# Reading a Minibinder Interface, One Substitution at a Time

The target is a putative transposase/invertase (TIGR01784 family) from Bacillaceae, possibly one domain of it.

Target sequence: MQYLDLKMDFMFKQLFGHPSRKSITMAFLNALLHRTGDDRIVDVQFENTELTKETEDGKTGRLDVIVRTNRGELIHAEIQIIPQYGMPERLLYYWARLFSSSLSKGERYETLPPTIMIAILSYPLFPHETDRFHTVFHIREDEEQFLWSPHLEFHVIDL

Starting binder, a minibinder of 84 residues: SARALVRRLRAQGKDNAEIVAISLRELLRRLREIQANMGDDDDYEEADEKLVDIFDDFENVLMVLEGKEPDPGYKEMLREILRQ

Computed backbone of the complex, before any changes:
């Protein structure tokens, strides 16, 4: 069965991660992020995923793609089939690494881009909190719920 | 067809994110079905063609959601990759 798993990995990469297939990736992201009209993603550049790669902590990801959109946003999307311990912490860790890596020496903090994590899971991440299949998270003020800034955004999608 | 599926799901009030999630869930179900039915000596050519169909079906849904035509070369590209 390693043969079939290897083929699936190649096919997922051809679906989303291949630079010649930008339109598939953009359609996927626009649908998931509810981007319509003038807000649509119309171009992406694929980034190196080595910054978020870990040692072999299980065979969890079928898709692991990082893109920069035409608006300068960074988006990391991954599909995780096998439950991992500490998944919320894992997503936060990867976000932090990607976000901090976006600033070059001498650049102002205001140039840091919005950085969006999308986790597509074959299992519910928050089964005791919600029945929603799609949860979205931002940093907000505790009482009045106004947005701290647009730089942190998490999407969790339960398949 | 992908158009019929998207039309039906939209009529049920589902948004594009949910349609993608439903389509991915179906893709994963079909992949697991292939794995469950394969032994070491099974015909990999038949399994490969099923993989091509599964991923092409998903691509078609994405293109319908974006209002675009499917890539006419996508299926053959997938076949070429699997031949390696």

All structures and binding effects described here come from computation; none has been measured.

## Helix 2, helix 4 and the connecting loops

The first design makes three substitutions in the binder: aspartate in place of Asn16 on helix 2, leucine in place of Met38 in the loop that follows, and phenylalanine in place of Tyr74 on helix 4. In the starting binder, Asn16 rests against the target's Ala31, Met38 against its Leu4, and Tyr74 against its Ile24. Binding to the target is examined for this triple variant, and the predicted result is a gain over the starting design. All three substitutions carry forward into the current lead. Asp16 keeps its place beside Ala31, Leu38 now meets the target's Tyr3, and Phe74 lies against its Leu15 and Arg21. Losing the tyrosine hydroxyl may suit the nonpolar part of that surface, but the three changes arrive together and cannot be credited separately.

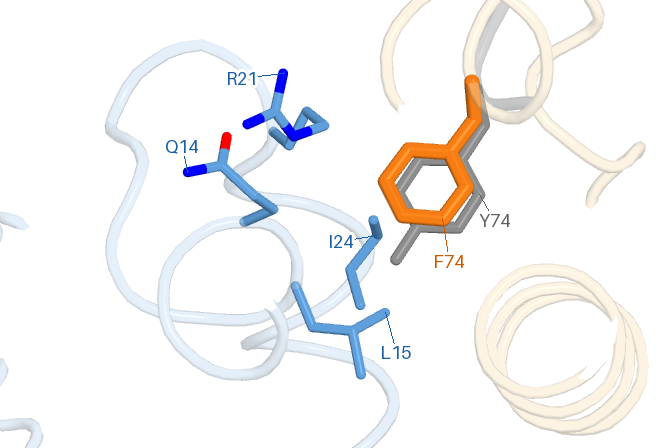
Phenylalanine in place of Tyr74, with the old side chain in gray, the new one in orange and the target's Gln14, Leu15, Arg21 and Ile24 in blue. Each close-up shows one of several predicted models, with close polar atoms joined by dashes; the discussion ignores those that don't recur across predictions.

The next design has proline in place of Glu69, a binder loop residue that touches nothing on the target. This substitution is predicted to have a neutral influence on binding, so the current lead stays. Pro69 makes no contact either, which probably explains why so little changes.

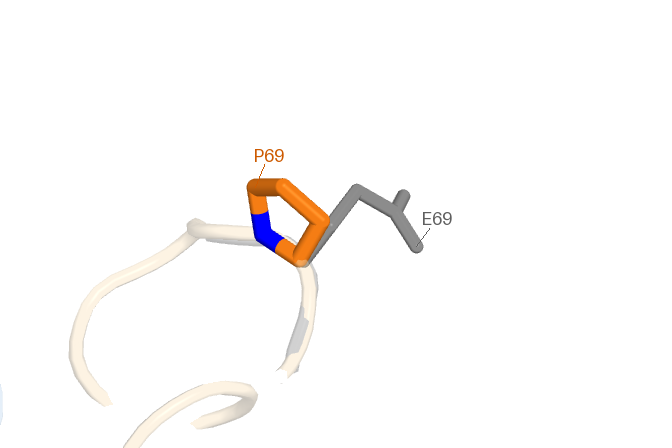
Proline in place of Glu69, with no target residue close enough to be drawn.

## The faces of helices 2, 3 and 4

Leu62, on binder helix 3, sits against the target's Phe16 and Phe28. This design puts asparagine in place of Leu62. The predicted change in binding is a decrease, and the current lead is kept. Asn62 still reaches Phe28 and now meets the target's Ile24, but loses Phe16. A polar amide is likely a poor match for these nonpolar neighbors.

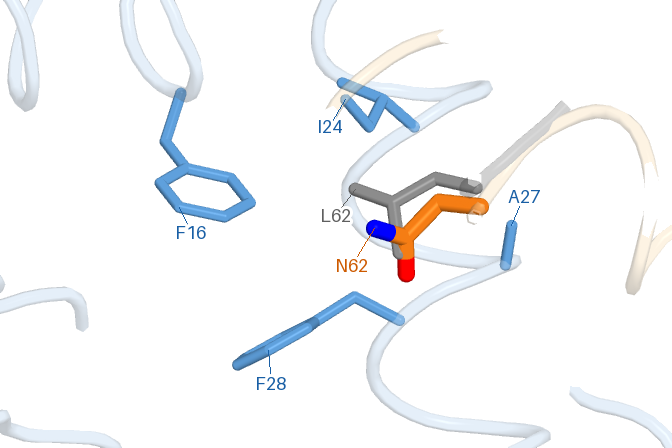
Asparagine in place of Leu62, near the target's Phe16, Ile24, Ala27 and Phe28.

Three binder positions change in the following design: aspartate in place of Glu18 and phenylalanine in place of Arg25, both on helix 2, and glutamine in place of Leu82 on helix 4. Glu18 lies against the target's Phe133, Arg25 against its Leu159, and Leu82 against its Lys7, Phe10 and Met11. The sequence containing all three is predicted to bind the target more loosely than the current lead, which remains in place. Phe25 keeps its contact with Leu159, while Asp18 has only a faint one with Phe133. Gln82 grazes the target's Tyr3, Lys7 and Met11. Swapping a nonpolar side chain for a polar one at position 82 may contribute, though the trio does not isolate it.

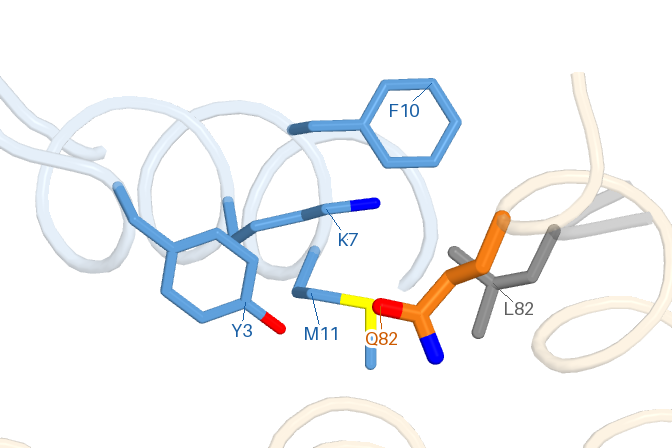
Glutamine in place of Leu82, near the target's Tyr3, Lys7, Phe10 and Met11.

Gln35, on binder helix 2, lies against the target's Gln2 and Leu4, and its side chain hydrogen-bonds to the backbone of the target's Tyr3 and Leu4. The design here has valine in place of Gln35. Binding is examined for this variant, and the predicted result is a loss relative to the current lead, which is retained. The binder settles differently on the target, with Val35 against the target's Met8, Ile81 and Ile82. Valine's side chain cannot form hydrogen bonds, a likely part of the cost, although the wider shift also removes contacts made by binder residues 15 to 17.

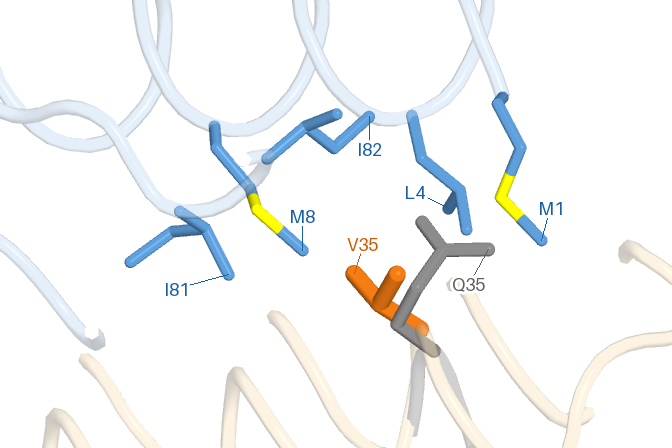
Valine in place of Gln35, with the old binder laid onto the new pose and the target's Met1, Leu4, Met8, Ile81 and Ile82 shown.

The next design combines tyrosine in place of Leu27 on helix 2, tryptophan in place of Phe55 on helix 3, and glutamine in place of Asp71 in a loop. In the current lead, Leu27 has a light contact with the target's Phe12, Phe55 sits against its Met11, Phe12 and Leu15, and Asp71 touches nothing. Together, these substitutions are predicted to disfavor binding strongly, and the current lead stands. Tyr27 loses its contact, yet Trp55 gains the target's Met8 and Phe16, and Gln71 hydrogen-bonds to its Ser23. The added bulk may fit poorly, but the contacts do not clearly explain so large a drop.

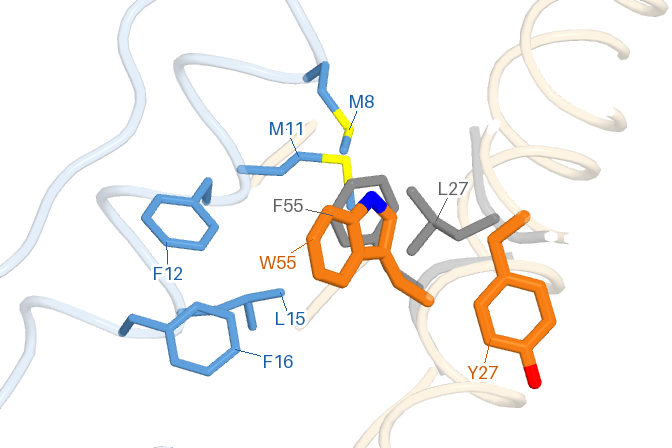
Tryptophan in place of Phe55 and tyrosine in place of Leu27, near the target's Met8, Met11, Phe12, Leu15 and Phe16.

## The edge of helix 3

Glu59, on binder helix 3, lies against the target's Leu15 and Ile24. This design has leucine in place of Glu59. The predicted change in binding is an increase, so Leu59 joins the current lead. It meets the same two target residues, while binder residues Leu78 and Ile81 gain contacts with the target's Leu15 and Met11. The likely reason is that a nonpolar side chain suits these nonpolar neighbors better than a charged one.

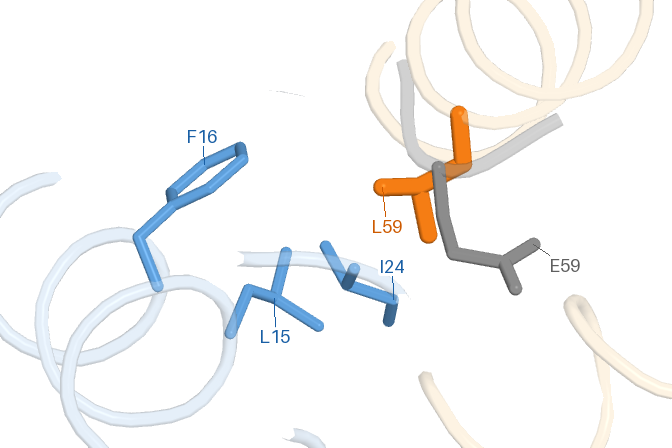
Leucine in place of Glu59, near the target's Leu15, Phe16 and Ile24.

Farther along the same helix, binder Glu66 rests on the target's Ala27 and forms a salt bridge with its Arg40. The design tested has alanine in place of Glu66. This sequence is predicted to bind the target with about the same tightness, and the lead is unchanged. Ala66 loses the salt bridge and keeps only a slight contact with Ala27. The contacts do not show why that loss costs so little.

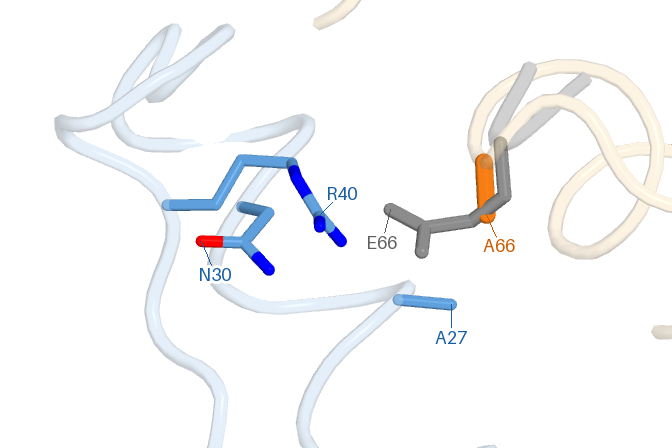
Alanine in place of Glu66, near the target's Ala27, Asn30 and Arg40.

## Helix 2 and its partners on helix 3

Another three-part design has glutamate in place of Ala21 and methionine in place of Leu27, both on helix 2, with isoleucine in place of Phe55 on helix 3. Ala21 sits against the target's Phe133, Leu27 lightly touches its Phe12, and Phe55 covers its Met11, Phe12 and Leu15. Binding is examined for the combination, and the predicted result is a loss relative to the current lead, which is kept. Glu21 gains a hydrogen bond to the target's His134, and Met27 meets its Met8 and Phe12. Ile55, however, gives up Phe12 and Leu15. Losing the larger aromatic side chain there may matter, but the three effects are not separated.

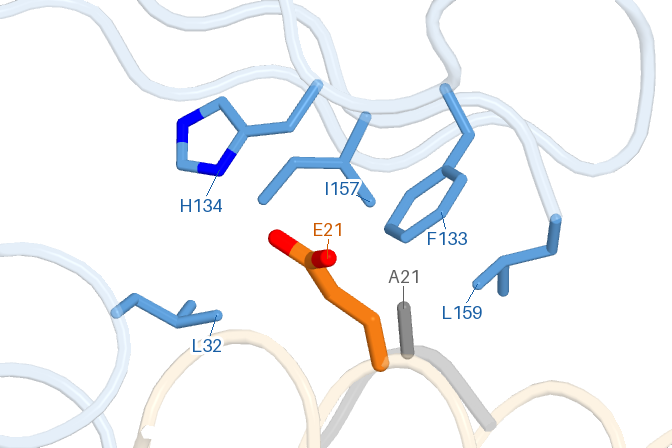
Glutamate in place of Ala21, near the target's Leu32, Phe133, His134, Ile157 and Leu159.

The design that follows has valine in place of Ala21 on helix 2, with methionine in place of Ala47 and tyrosine in place of Leu59 on helix 3. Ala21 again faces the target's Phe133, Ala47 has a faint contact with its Leu4, and Leu59 meets its Leu15 and Ile24. Within the binding region, this trio is predicted to disfavor binding, and the lead does not change. Val21 adds the target's Ile157 and Met47 meets its Tyr3, but Tyr59 keeps only Ile24. The larger, more polar side chain at position 59 is one possible cause among three.

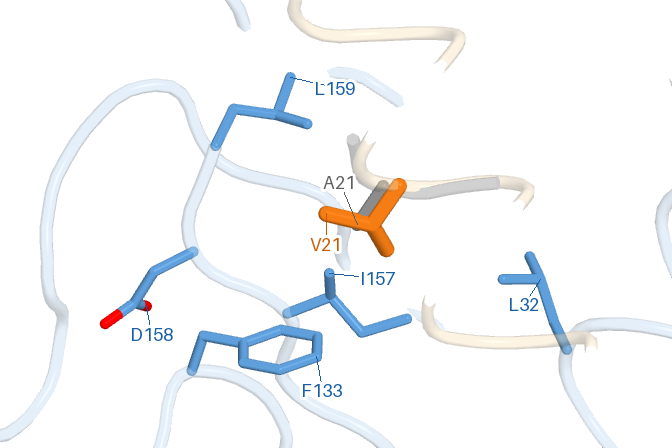
Valine in place of Ala21, near the target's Leu32, Phe133, Ile157, Asp158 and Leu159.

Next come arginine in place of Leu28 and valine in place of Ile34 on helix 2, with alanine in place of Leu59 on helix 3. Leu28 lies against the target's Met8 and Ile81, Ile34 against its Leu4, and Leu59 against its Leu15 and Ile24. The predicted change in binding is a large decrease, and the current lead is retained. Arg28 hydrogen-bonds to the backbone of the target's Ser122 and reaches its Leu159, Val34 touches nothing, and Ala59 has only slight contact with its old partners. Reduced nonpolar contact probably contributes, though no single substitution can be blamed.

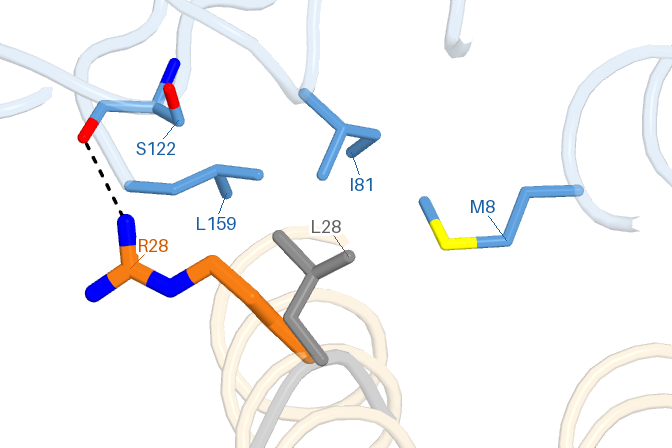
Arginine in place of Leu28, near the target's Met8, Ile81, Ser122 and Leu159.

## The start of helix 2 and the middle of helix 3

This design has glutamine in place of Ala17 on helix 2, plus leucine in place of Phe58 and arginine in place of Leu62 on helix 3. Ala17 shares a backbone-to-backbone hydrogen bond with the target's Ala31 and rests on its Leu32; Phe58 and Leu62 both sit against its Phe16 and Phe28. The sequence containing all three is predicted to bind the target much more loosely, so the lead stays. Gln17 hydrogen-bonds to the target's His34, His134 and the backbone of Leu32, but the bond with Ala31 is gone. Leu58 only brushes Phe16, and Arg62 moves to Ile24 and Ala27. A charged side chain replacing Leu62 is a plausible contributor, not an isolated one.

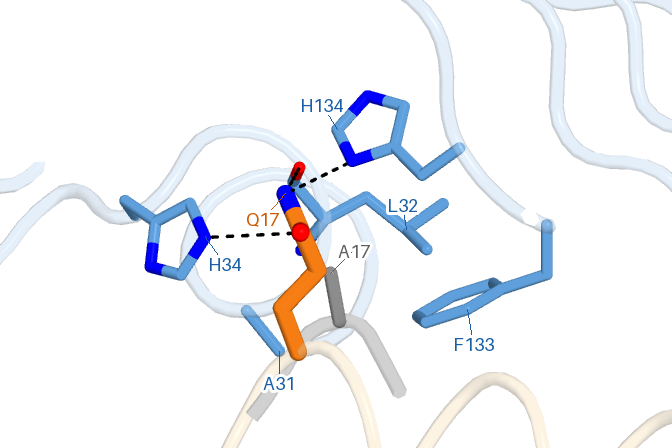
Glutamine in place of Ala17, near the target's Ala31, Leu32, His34, Phe133 and His134.

Position 58 is then changed alone, with aspartate in place of Phe58, which contacts the target's Phe16 and Phe28. Binding is examined for this variant, and the predicted result is rough parity with the current lead, which is kept. Asp58 retains just a slight contact with Phe16, while binder Leu62 adds the target's Ala27. These contacts do not explain why a charge is tolerated here.

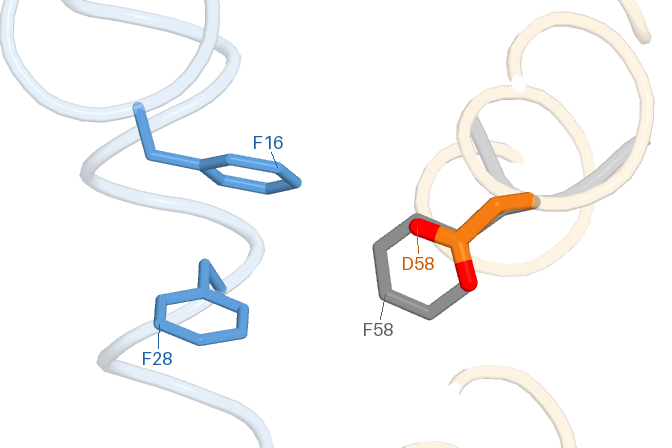
Aspartate in place of Phe58, near the target's Phe16 and Phe28.

## Helix 4, helix 2 and the loop before it

Met77, on binder helix 4, lies against the target's Ile24. The design has glutamate in place of Met77. This substitution is predicted to have a nearly neutral influence on binding, and the lead is unchanged. Glu77 leaves Ile24 and forms a salt bridge with the target's Arg21; that pairing of opposite charges may offset the lost nonpolar contact.

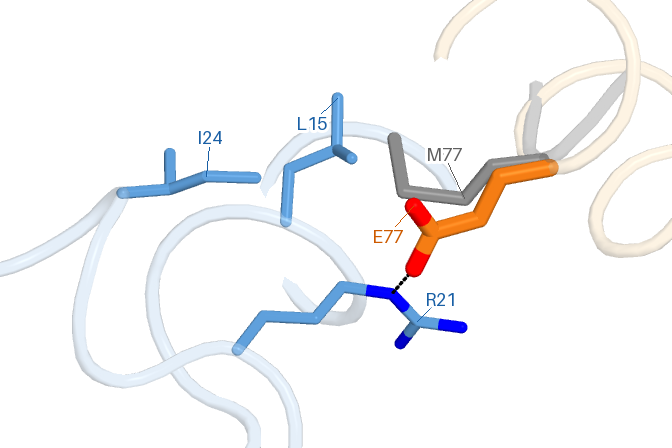
Glutamate in place of Met77, near the target's Leu15, Arg21 and Ile24.

A further design has arginine in place of Asp15, in the loop before helix 2, and isoleucine in place of both Leu27 and Leu28 on that helix. Asp15 hydrogen-bonds to the target's His34, Leu27 lightly touches its Phe12, and Leu28 lies against its Met8 and Ile81. The predicted change in binding is essentially none, and the lead remains. Arg15 stays beside His34 without the hydrogen bond, Ile27 loses contact, and Ile28 has faint contacts with the target's Met8, Ile81 and Leu159. Isoleucine is as nonpolar as leucine, which may help keep the change small.

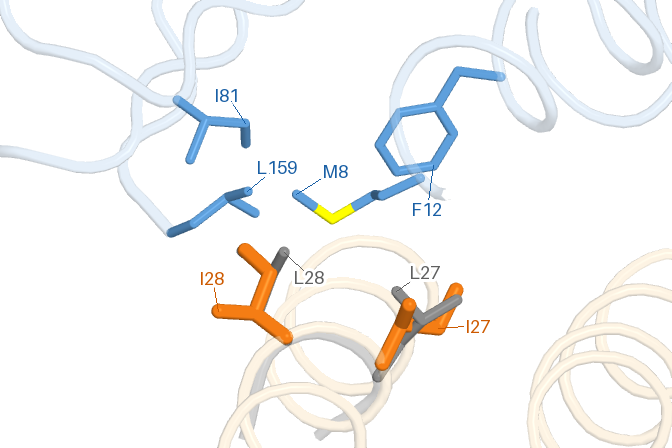
Isoleucine in place of Leu28 and Leu27, near the target's Met8, Phe12, Ile81 and Leu159.

The binder's own Ile81, on helix 4, sits among the target's Phe10, Met11, Gln14 and Arg21. This design has tyrosine in place of Ile81. The sequence is predicted to bind the target more loosely, and the current lead is kept. Tyr81 holds on to Phe10 alone. Its larger, more polar side chain probably suits this site less well.

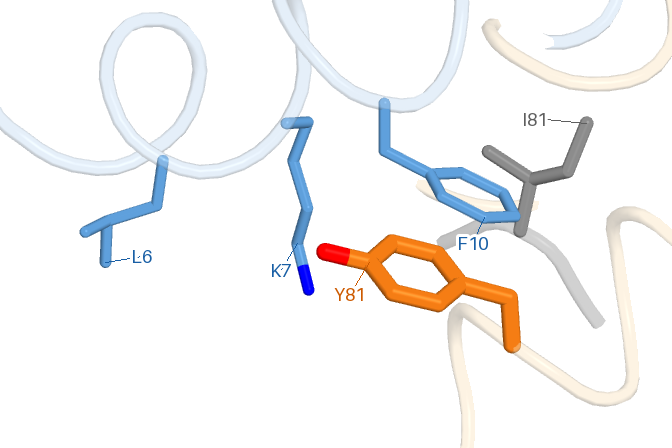
Tyrosine in place of Ile81, with the old binder laid onto the new pose and the target's Leu6, Lys7 and Phe10 shown.

In this design, serine takes the place of Asp15, the loop residue that hydrogen-bonds to the target's His34. Binding is examined for the variant, and the predicted result is approximate parity with the current lead, which stands. Ser15 loses that bond and only skims the target's Phe133, so the bond to His34 seems to contribute little.

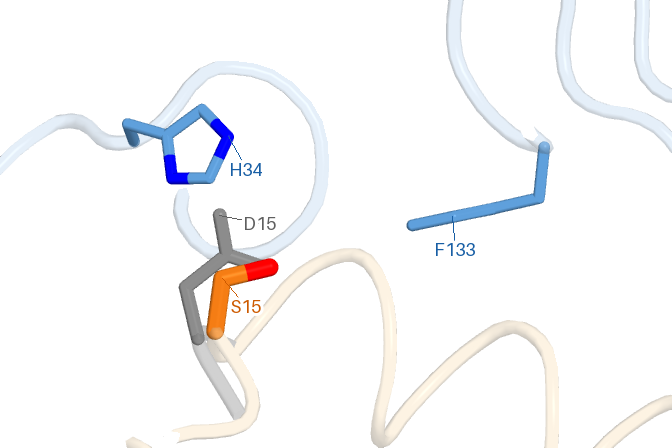
Serine in place of Asp15, near the target's His34 and Phe133.

## The whole interface

The best design overall carries Asp16, Leu38, Phe74 and Leu59, and is predicted to bind better than the starting binder.

Final binder sequence: SARALVRRLRAQGKDDAEIVAISLRELLRRLREIQANLGDDDDYEEADEKLVDIFDDFLNVLMVLEGKEPDPGFKEMLREILRQ

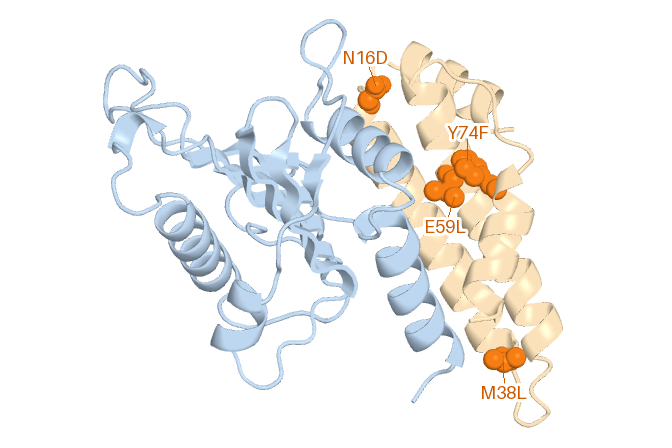
The whole final complex, with the target in pale blue, the binder in pale orange and the side chains that differ from the start as orange spheres.

## What this target wants from a binder

The predictions favor a nonpolar binder surface against the target's Leu15, Phe16, Ile24 and Phe28. Leucine at binder position 59 is the clearest gain; tyrosine and alanine there appear only in losing combinations. Position 62 favors leucine: asparagine alone is worse, and arginine belongs to a much weaker trio. On helix 4, position 81 favors isoleucine over tyrosine, while leucine at 82 looks worth keeping, though its replacement was never tested alone.

On helix 2, position 35 favors glutamine, whose side chain can hydrogen-bond near the target's Tyr3 and Leu4. Phenylalanine at position 55 and alanine at 21 are sensible to retain, since their replacements occur only in weaker combinations. Position 28 seems to accept isoleucine, while arginine there falls in a much weaker group.

Other sites look forgiving. Positions 15, 66, 69 and 77 accept changes in charge or polarity at little predicted cost, and so, less explicably, does 58. The main thing to avoid is a polar or bulkier side chain where a snug nonpolar one already fits, especially at 62 and 81. A new hydrogen bond does not reliably make up for such a loss.